# A nanobody interface on a bacterial truncated hemoglobin

The starting design is a 124-residue nanobody (VHH) whose three CDR loops rest against a largely helical surface of its target, a bacterial group 1 truncated hemoglobin. Every structure and binding outcome here is computed, and none comes from an experiment.

Target sequence: MQPAQIPSLYDRLGGVYSIATVVDNLVDRVMGDPRLNANPLVDEAHHRVPPAGFKYLVTEMVCWASGGPQKYTGKSMADSHAHLKITSKEWEAFLDDLQQTLDHFAVPTQEQAELKAIVNSTRSDIVTDPELGAGTSSTAASNPSWAGSNRI

Starting nanobody: EVQLVESGGGLVQPGGSLRLSCAASGFLSVADKWIGWVRRAPGKGEELVARILGIVGRTSYADSVKGRFTISADISKNTAYLQMNSLRVEDTAVYYCAKVPFDPEVGEGGIVYWGQGTLVTVSS

Backbone model:
């Protein structure tokens, strides 16, 4: 008998087809959310970006991050979001949309926590308004990667 | 204030091992942030050698260290570790613990340092 293994988050969610179903719901909530569309840069992007392509890229990201075999083929989080000027308030609205989707599918508590961790791991790449820890450093020697960004 | 404190560097012979530690504090959590190790050798740029998202355990490694280095996290201690085995002279560098971007293969962009670094010297 082989020892029991804890399945990956990807497997526990039911693999790519289940994840795609969850992402389909999430992206529909996000694209229709007036709290997000009140940002005119977000609103313009929501009118320009094909929903099917957006859902495909988000599905790839979640599948990869949760332990699946997929690769994420879109732009980096920073490159895809920097021009949108996403604020902390908009981030919280996005998290609320995520919570509603997770509740809609009755995702168990542990898997919800793991999915939220994946999403939160992108926050500092996406949110541009001042907030704790993202743009502050205590010391930075002359290092080009520090110019005008978070410094220690 | 957010802090990352590295430890565990030192002098080691080729083929040896070291374990680096990165203790995170403040608002920075190893559970829901990508925490990684970036190294800088003299006269060279920065290289992201390993990173982990702690609660999920997802890792990635630079080709230069695959099979030799292992990153792990202990969420209860808010600490990430880099186990470095089969060390080579070319691994000599200052190693920084950092919060790193979600997309680790972007290269130079988006890496933000929080630590002061720990020196690893591999020399006979």
């Amino acid at each position: 008998m082989q020892p029991a293994q804890i399945p990956s988050l990807y497997d526990r969610l039911g693999g790519v087809y289940s994840i795609a179903t969850v992402v389909d719901n999430l992206v529909d909530r996000v694209m229709g959310d007036p709290r997000l569309n009140a940002n005119p840069l977000v609103d313009e992007a929501h009118h320009r970006v094909p929903p099917a392509g957006f859902k495909y890229l988000v599905t790839e990201m979640v599948c990869w991050a949760s332990g699946g075999p997929q690769k994420y083929t879109g732009k980096s989080m920073a490159d895809s979001h920097a021009h949108l000027k996403i604020t902390s308030k908009e981030w919280e609205a996005f998290l609320d949309d995520l919570q509603q989707t997770l509740d809609h599918f009755a995702v168990p508590t542990q898997e919800q926590a793991e999915l939220k961790a994946i999403v939160n791991s992108t926050r500092s790449d996406i949110v541009t308004d001042p907030e704790l820890g993202a743009g502050t450093s205590s010391t930075a020697a002359s290092n080009p990667s520090w110019a005008g960004s978070n410094r220690i | 204030e957010v802090q990352l404190v590295e430890s565990g560097g030192g002098l080691v012979q080729p083929g040896g091992s070291l374990r680096l530690s990165c203790a995170a504090s403040g608002f920075l959590s190893v559970a829901d942030k990508w925490i990684g190790w970036v190294r800088r050798a003299p006269g060279k740029g920065e290289e992201l050698v390993a990173r982990i998202l702690g609660i999920v355990g997802r890792t990635s490694y630079a080709d230069s260290v695959k099979g030799r280095f292992t990153i792990s996290a202990d969420i209860s201690k808010n600490t990430a570790y880099l186990q470095m085995n089969s060390l080579r002279v070319e691994d000599t560098a200052v190693y920084y613990c950092a919060k790193v971007p979600f997309d680790p293969e972007v290269g130079e962009g988006g890496i933000v340092y929080w630590g002061q670094g720990t020196l690893v010297t591999v020399s006979s």

Residues are numbered sequentially along each chain, not by an antibody scheme. In CDR1, Asp32 lies against target Ala117, and Trp34 against target Trp64 and Ser121. CDR2 lays Leu53, Ile55 and Val56 along the target helix bearing Glu114, Ile118 and Ser121, while Arg58 reaches target Trp64. From CDR3, Phe102 sits among target Met61, Trp64, Met77 and Thr122. Each step is compared with the baseline, the best design so far.

## Target Trp64 and the CDR3 loop

Step 1 changes nanobody Trp34 to Ser and Val106 to Ser. The variant is predicted to bind much more weakly. Trp34 packs against target Trp64 and Ser121 and hydrogen-bonds to the latter, whereas Val106 has no stable partner. Losing the large ring is the likelier cause, but the edits come together and the variant cannot be placed reliably.

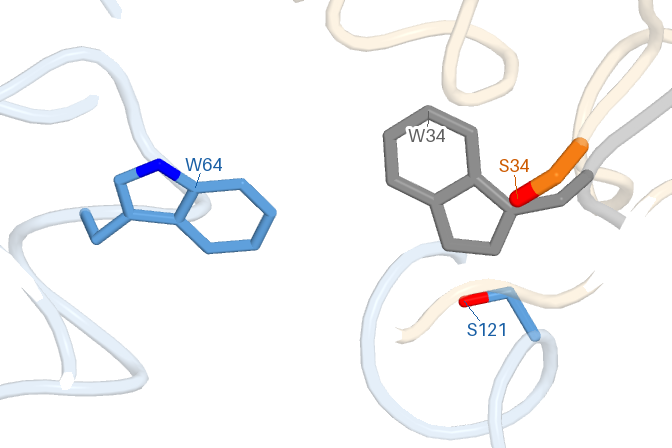
Trp34 to Ser beside target Trp64 and Ser121, with the old side chain gray, the new one orange and target residues blue. Throughout, dashed lines are the polar contacts of just the one model drawn; the text follows the consensus of the predictions, so the two can differ.

Step 2, Ile111 to Leu in CDR3, leaves predicted binding about the same. Isoleucine has no lasting contact, while leucine reaches target Ile152 as the nanobody shifts, and Val56 also meets target Ser66. Added contacts need not bring a gain, and the edit is not kept.

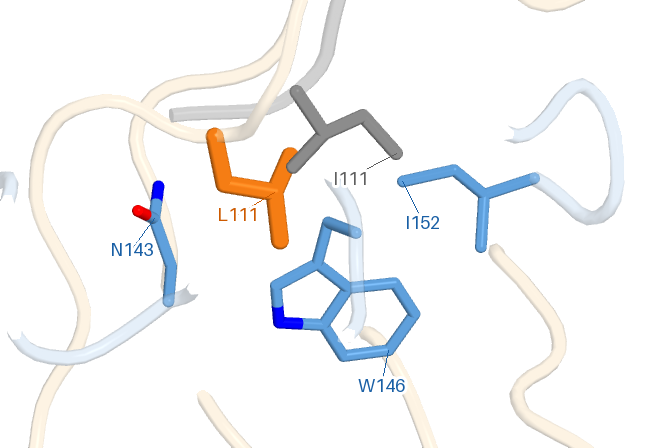
Ile111 to Leu, with target Asn143, Trp146 and Ile152.

Step 3 turns Pro101 to Thr, and the nanobody is predicted to bind more weakly. The proline only grazes target Asp125, so direct contact explains little, and the variant's placement is uncertain. Proline restricts the backbone and may hold CDR3 in a shape that presents the neighbouring Phe102.

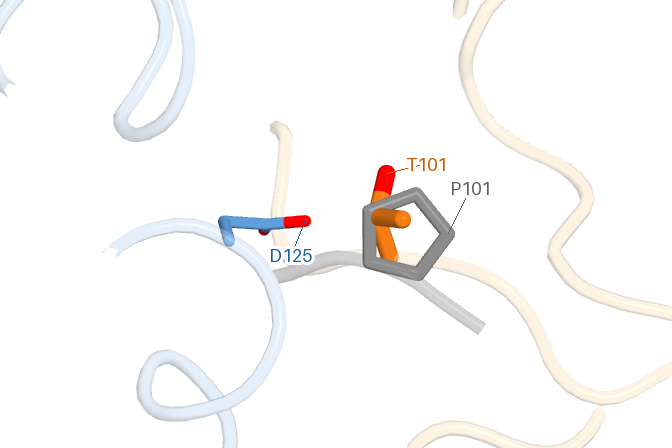
Pro101 to Thr near target Asp125.

Weaker binding is also predicted for step 4, Arg51 to Leu in CDR2. The arginine just brushes target Trp64, and with leucine no dependable arrangement emerges. So slight a contact does not account for the loss, though arginine's length or charge might support nearby loops.

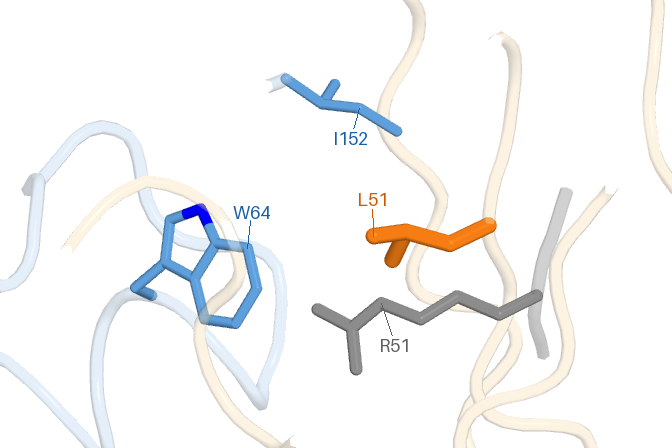
Arg51 to Leu, with target Trp64 and Ile152.

In step 5, Tyr113 to Phe makes little difference to predicted binding. This CDR3 tyrosine has no consistent partner, and the phenylalanine, lacking the hydroxyl, meets target Trp146 in a shifted complex. The starting design remains the baseline.

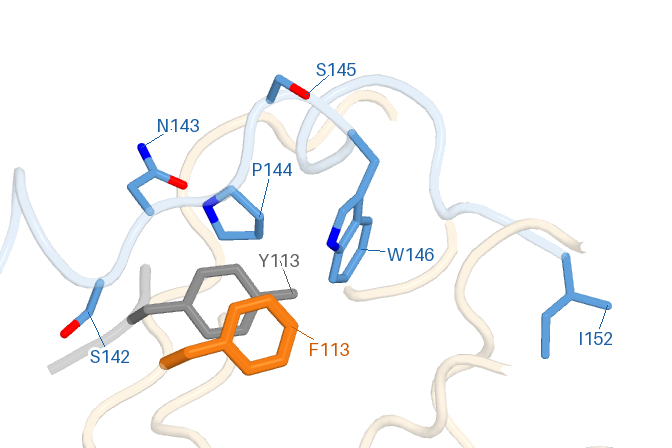
Tyr113 to Phe, with target Ser142 through Trp146 and Ile152.

Step 6 pairs Arg58 to His with Phe102 to Thr, and is predicted to bind far more weakly. In the baseline, Arg58 lies on target Trp64 and hydrogen-bonds to its backbone, while Phe102 fills the mostly nonpolar pocket beside it. The variant has no trustworthy position. Both replacements are shorter and probably fall short of these partners, but their effects cannot be separated.

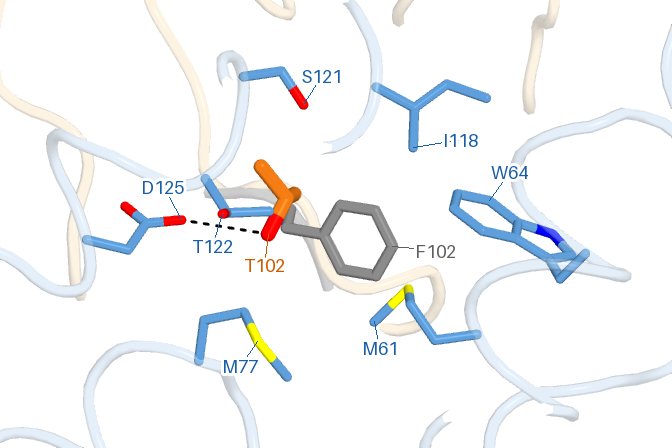
Phe102 to Thr among target Met61, Trp64, Met77 and Thr122.

Step 7 combines Lys33 to Ser with Ile111 to Leu. This design is predicted to bind more tightly and becomes the baseline, carrying both edits forward. The nanobody shifts: Leu111 now rests on target Trp146, Arg51 and Ser60 meet target Ile152, and Lys99 loses its hydrogen bond to target Ser124. Neither lysine nor serine at CDR1 position 33 holds a target contact. Since Leu111 alone changes little in step 2, Ser33 presumably helps indirectly, by itself or together with the leucine.

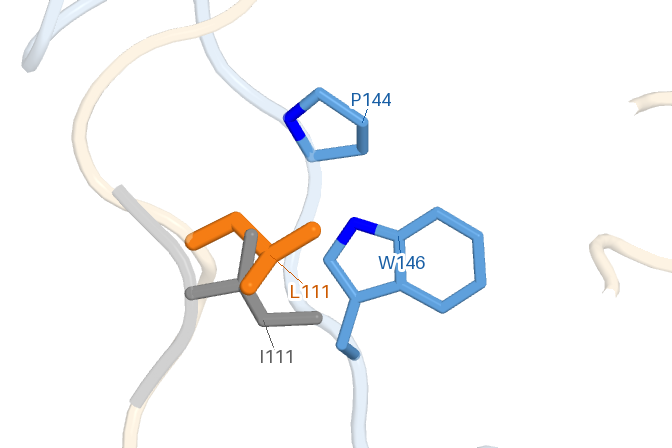
Ile111 to Leu beside target Pro144 and Trp146.

## The helix around target Ile118 and the adjoining pocket

With Asp32 to Asn and Leu53 to His, step 8 is predicted to bind much more weakly. Baseline Asp32 touches target Ala117 and Asn120, and Leu53 covers target Ile118 and Ser121. The new contacts cannot be assigned with confidence. A polar histidine may suit the isoleucine surface poorly, although removing the aspartate's charge could also matter.

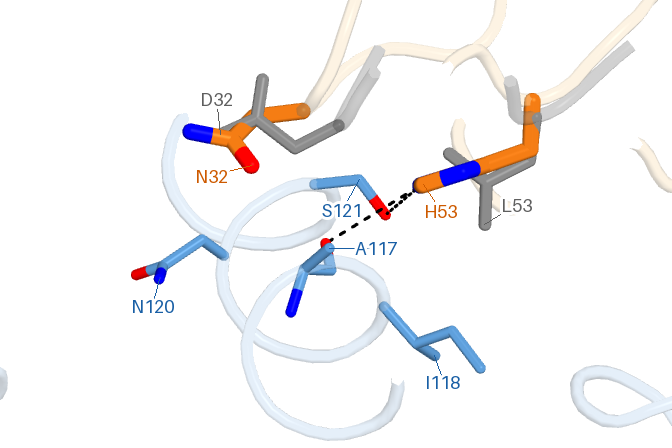
Asp32 to Asn and Leu53 to His, with target Ala117, Ile118, Asn120 and Ser121.

Step 9, Val56 to Pro, weakens predicted binding. Valine contacts target Glu114 and Ile118, but proline keeps only Ile118. Nanobody Ile55 also loses target Ala113, and Arg58 loses target Ala65, suggesting that proline's constrained backbone disturbs CDR2. The hydrogen bond from Lys99 to target Ser124 returns without making up the difference.

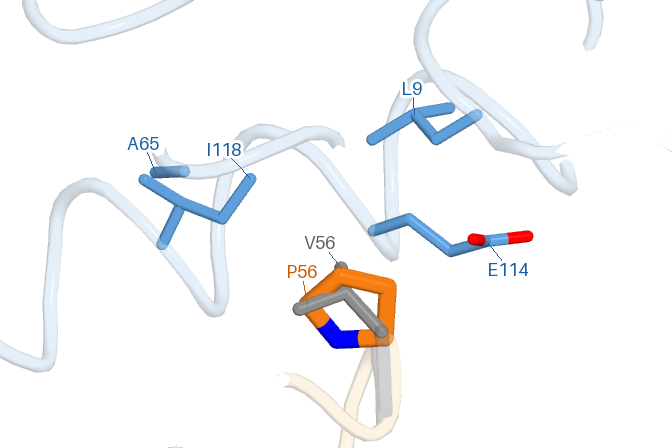
Val56 to Pro, with target Leu9, Ala65, Glu114 and Ile118.

Step 10 changes Phe102 to His and Pro104 to Gln, and predicted binding falls sharply. Phe102 occupies the pocket lined by target Met61, Trp64 and Met77, while Pro104 merely skims target Asn150. No reliable complex emerges. Histidine keeps a ring but may be too polar for these neighbours, and losing proline may loosen CDR3.

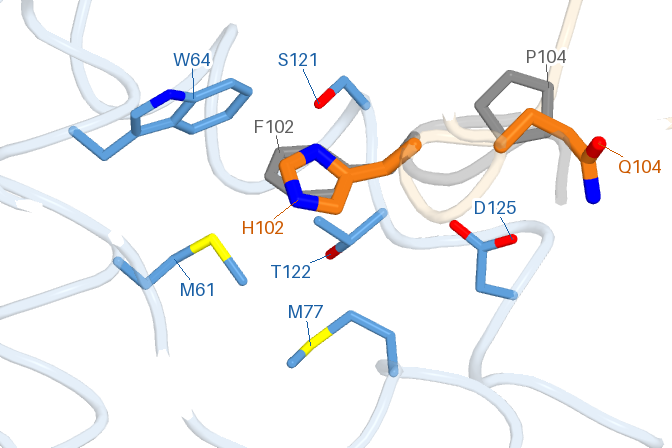
Phe102 to His and Pro104 to Gln, with target Met61, Trp64, Met77 and Asp125.

Step 11 changes Ile55 to Leu. The design is predicted to bind much more tightly and becomes the baseline. Both isomers lie against target Ala113, Glu114 and Ala117, and the new contacts appear elsewhere. The backbone of nanobody Asp32 hydrogen-bonds with that of target Ser121, and nanobody Asp103 bonds to the backbone of target Met77. Moving the side chain's branch one carbon outward may let the whole nanobody seat better.

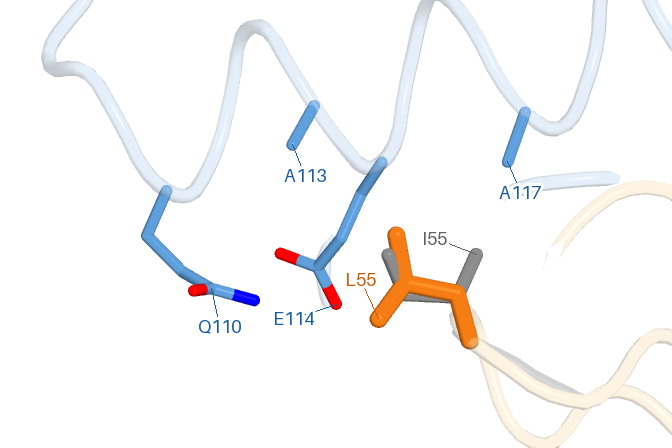
Ile55 to Leu against target Gln110, Ala113, Glu114 and Ala117.

## The target's C-terminal stretch and the CDR2 contacts

Predicted binding holds steady in step 12, Leu111 to Val. Either side chain rests on target Trp146, so this contact seems to tolerate a smaller aliphatic residue. The baseline keeps leucine.

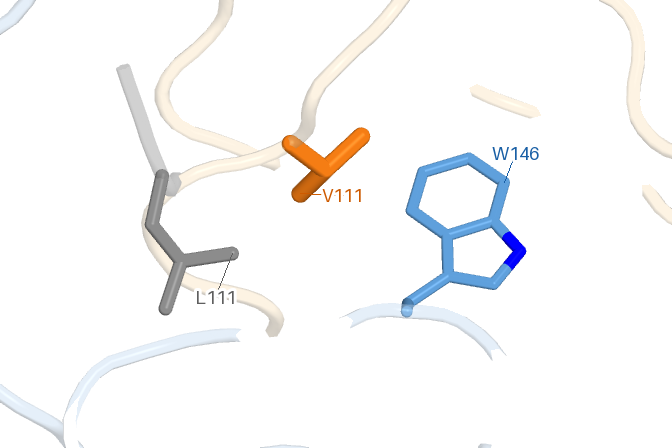
Leu111 to Val beside target Trp146, with the old nanobody superimposed on the new pose.

Step 13 introduces Ala31 to Phe and Val56 to Gln, and the result is predicted to bind far more weakly. Ala31 lightly touches target Ala117, Val56 sits on target Glu114 and Ile118, and the variant's position is unresolved. Phenylalanine could crowd the helix, or glutamine could be too long and polar for valine's place.

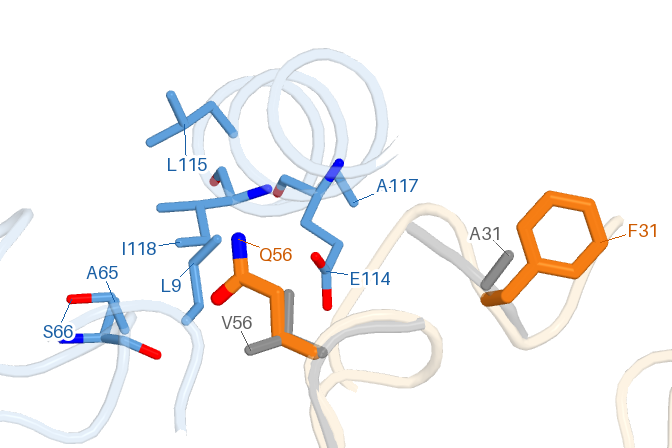
Val56 to Gln and Ala31 to Phe near target Glu114, Ala117 and Ile118, with the variant superimposed on the earlier pose.

Step 14, Glu105 to Asp, is predicted to bind about as tightly as the baseline. Glutamate has no regular partner, and the shorter aspartate only brushes target Arg151 and Ile152. The charge is preserved at what looks like a peripheral position, and the edit is set aside.

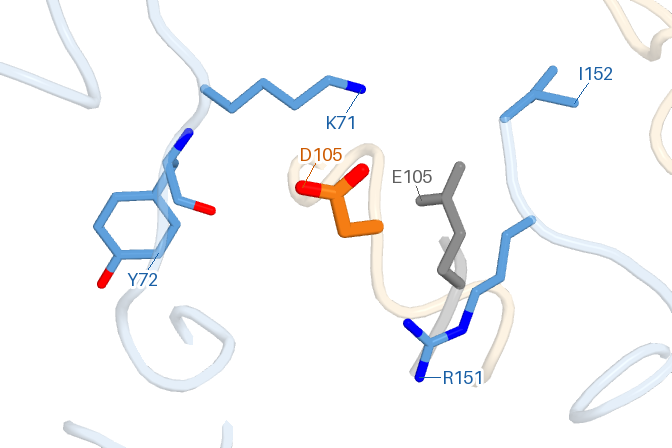
Glu105 to Asp, with target Lys71, Tyr72, Arg151 and Ile152.

Gly110 to Lys, in step 15, also leaves predicted binding essentially unchanged and is not kept. Neither residue engages the target steadily, yet the nanobody moves. Lys99 regains its bond to target Ser124 and Pro104 meets target Trp64, while Leu111 leaves target Trp146 and Trp114 leaves target Asn143. These gains and losses may roughly cancel.

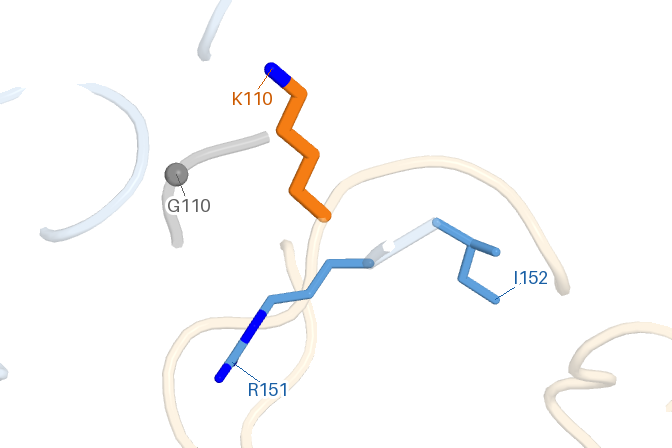
Gly110 to Lys near target Arg151 and Ile152, with the old nanobody superimposed on the new pose.

Step 16 makes Leu55 to Asp and Tyr113 to Asp, giving much weaker predicted binding. In the baseline, Leu55 covers target Ala113, Glu114 and Ala117, and Tyr113 touches target Ser137. The variant finds no convincing fit. Asp55 would trade nonpolar packing for a like charge beside target Glu114, a plausible penalty, but losing the tyrosine ring may contribute.

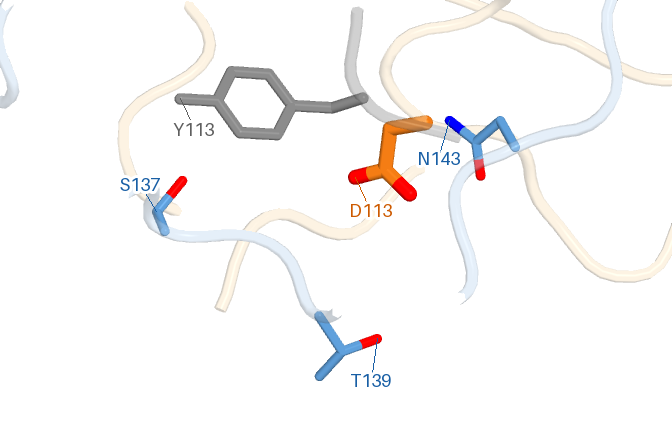
Tyr113 to Asp, with target Ser137, Thr139 and Asn143.

## Around target Met77 and Trp64

In step 17, Phe102 to Asn and Glu105 to Tyr yield a design predicted to bind more weakly. Asn102 keeps only target Thr122, losing Met61, Trp64, Met77 and the backbone-mediated hydrogen bond to target Asp125. Nanobody Leu53 also leaves target Ser121. Tyr105, Arg51 and Trp114 gain packing on target Arg151, Trp64 and Ser142 respectively, which apparently cannot compensate for the vacated pocket.

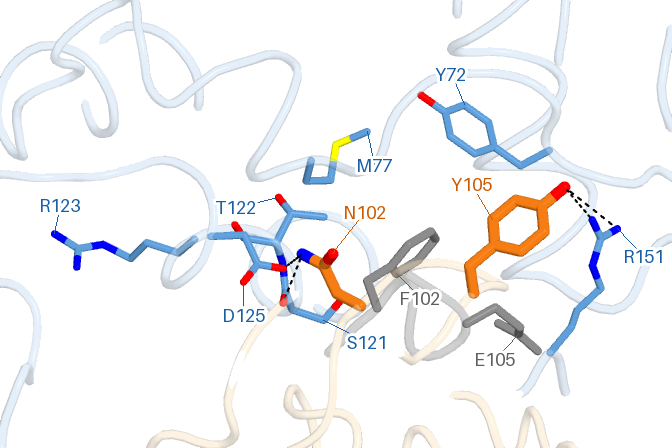
Phe102 to Asn and Glu105 to Tyr, with target Met77, Thr122, Asp125 and Arg151.

Step 18 joins Arg58 to Phe with Gly107 to Asn, and is predicted to bind much more weakly. Phe58 still touches target Trp64 but cannot make arginine's hydrogen bond, and nanobody Trp34 loses its packing on Trp64. Asn107, like the glycine, only skims the target around Trp146 and Ser149. Elsewhere, Pro104 gains target Trp64 and a backbone hydrogen bond with target Ile152, and Val106 meets target Trp146. Disruption around Trp64 may outweigh these gains, though glycine's flexibility could matter too.

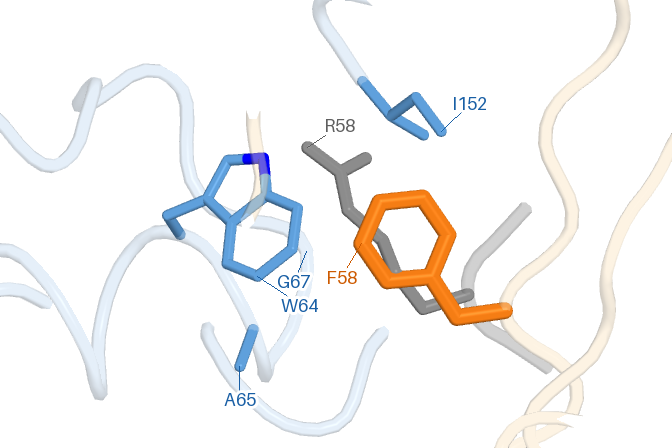
Arg58 to Phe, with target Trp64, Ala65, Gly67 and Ile152.

## The whole interface

The best design comes from step 11. It carries Lys33 to Ser, Ile55 to Leu and Ile111 to Leu, has a confidently modelled interface, and is predicted to bind much more tightly than the start.

Final nanobody: EVQLVESGGGLVQPGGSLRLSCAASGFLSVADSWIGWVRRAPGKGEELVARILGLVGRTSYADSVKGRFTISADISKNTAYLQMNSLRVEDTAVYYCAKVPFDPEVGEGGLVYWGQGTLVTVSS

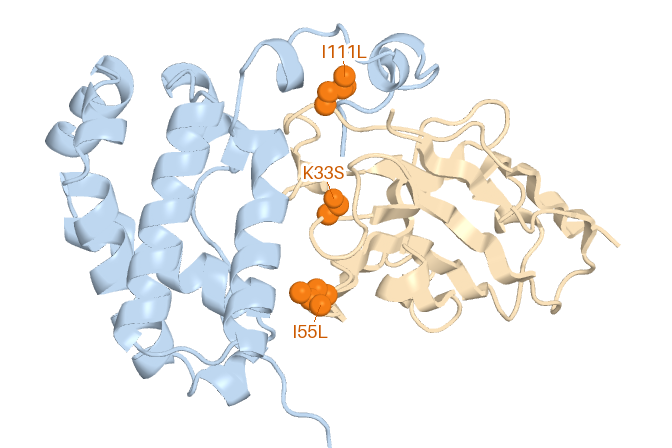
The final complex, with the target pale blue, the nanobody pale orange and side chains that differ from the start as orange spheres.

The predictions favor large aromatic side chains around target Trp64: nanobody Phe102 in the methionine-lined pocket and Trp34 alongside, with Arg58 bonding to the target backbone. These preferences are inferred from contacts and paired edits. Along the target helix from Ala113 to Ser121, they favor aliphatic Leu53, Leu55 and Val56, with the clearest evidence for leucine over isoleucine at 55. Hydrogen bonds from nanobody Asp32 and Asp103 accompany that fit. At the edge, leucine or valine at 111 suits target Trp146 in designs carrying Ser33.

The predictions disfavor designs with small or polar replacements at nanobody positions 34 and 102, polar or charged residues in the aliphatic CDR2 patch, a ring in place of Arg58, or proline at 56. They also favor keeping Arg51 and Pro101, whose light contacts in the starting design understate their apparent importance.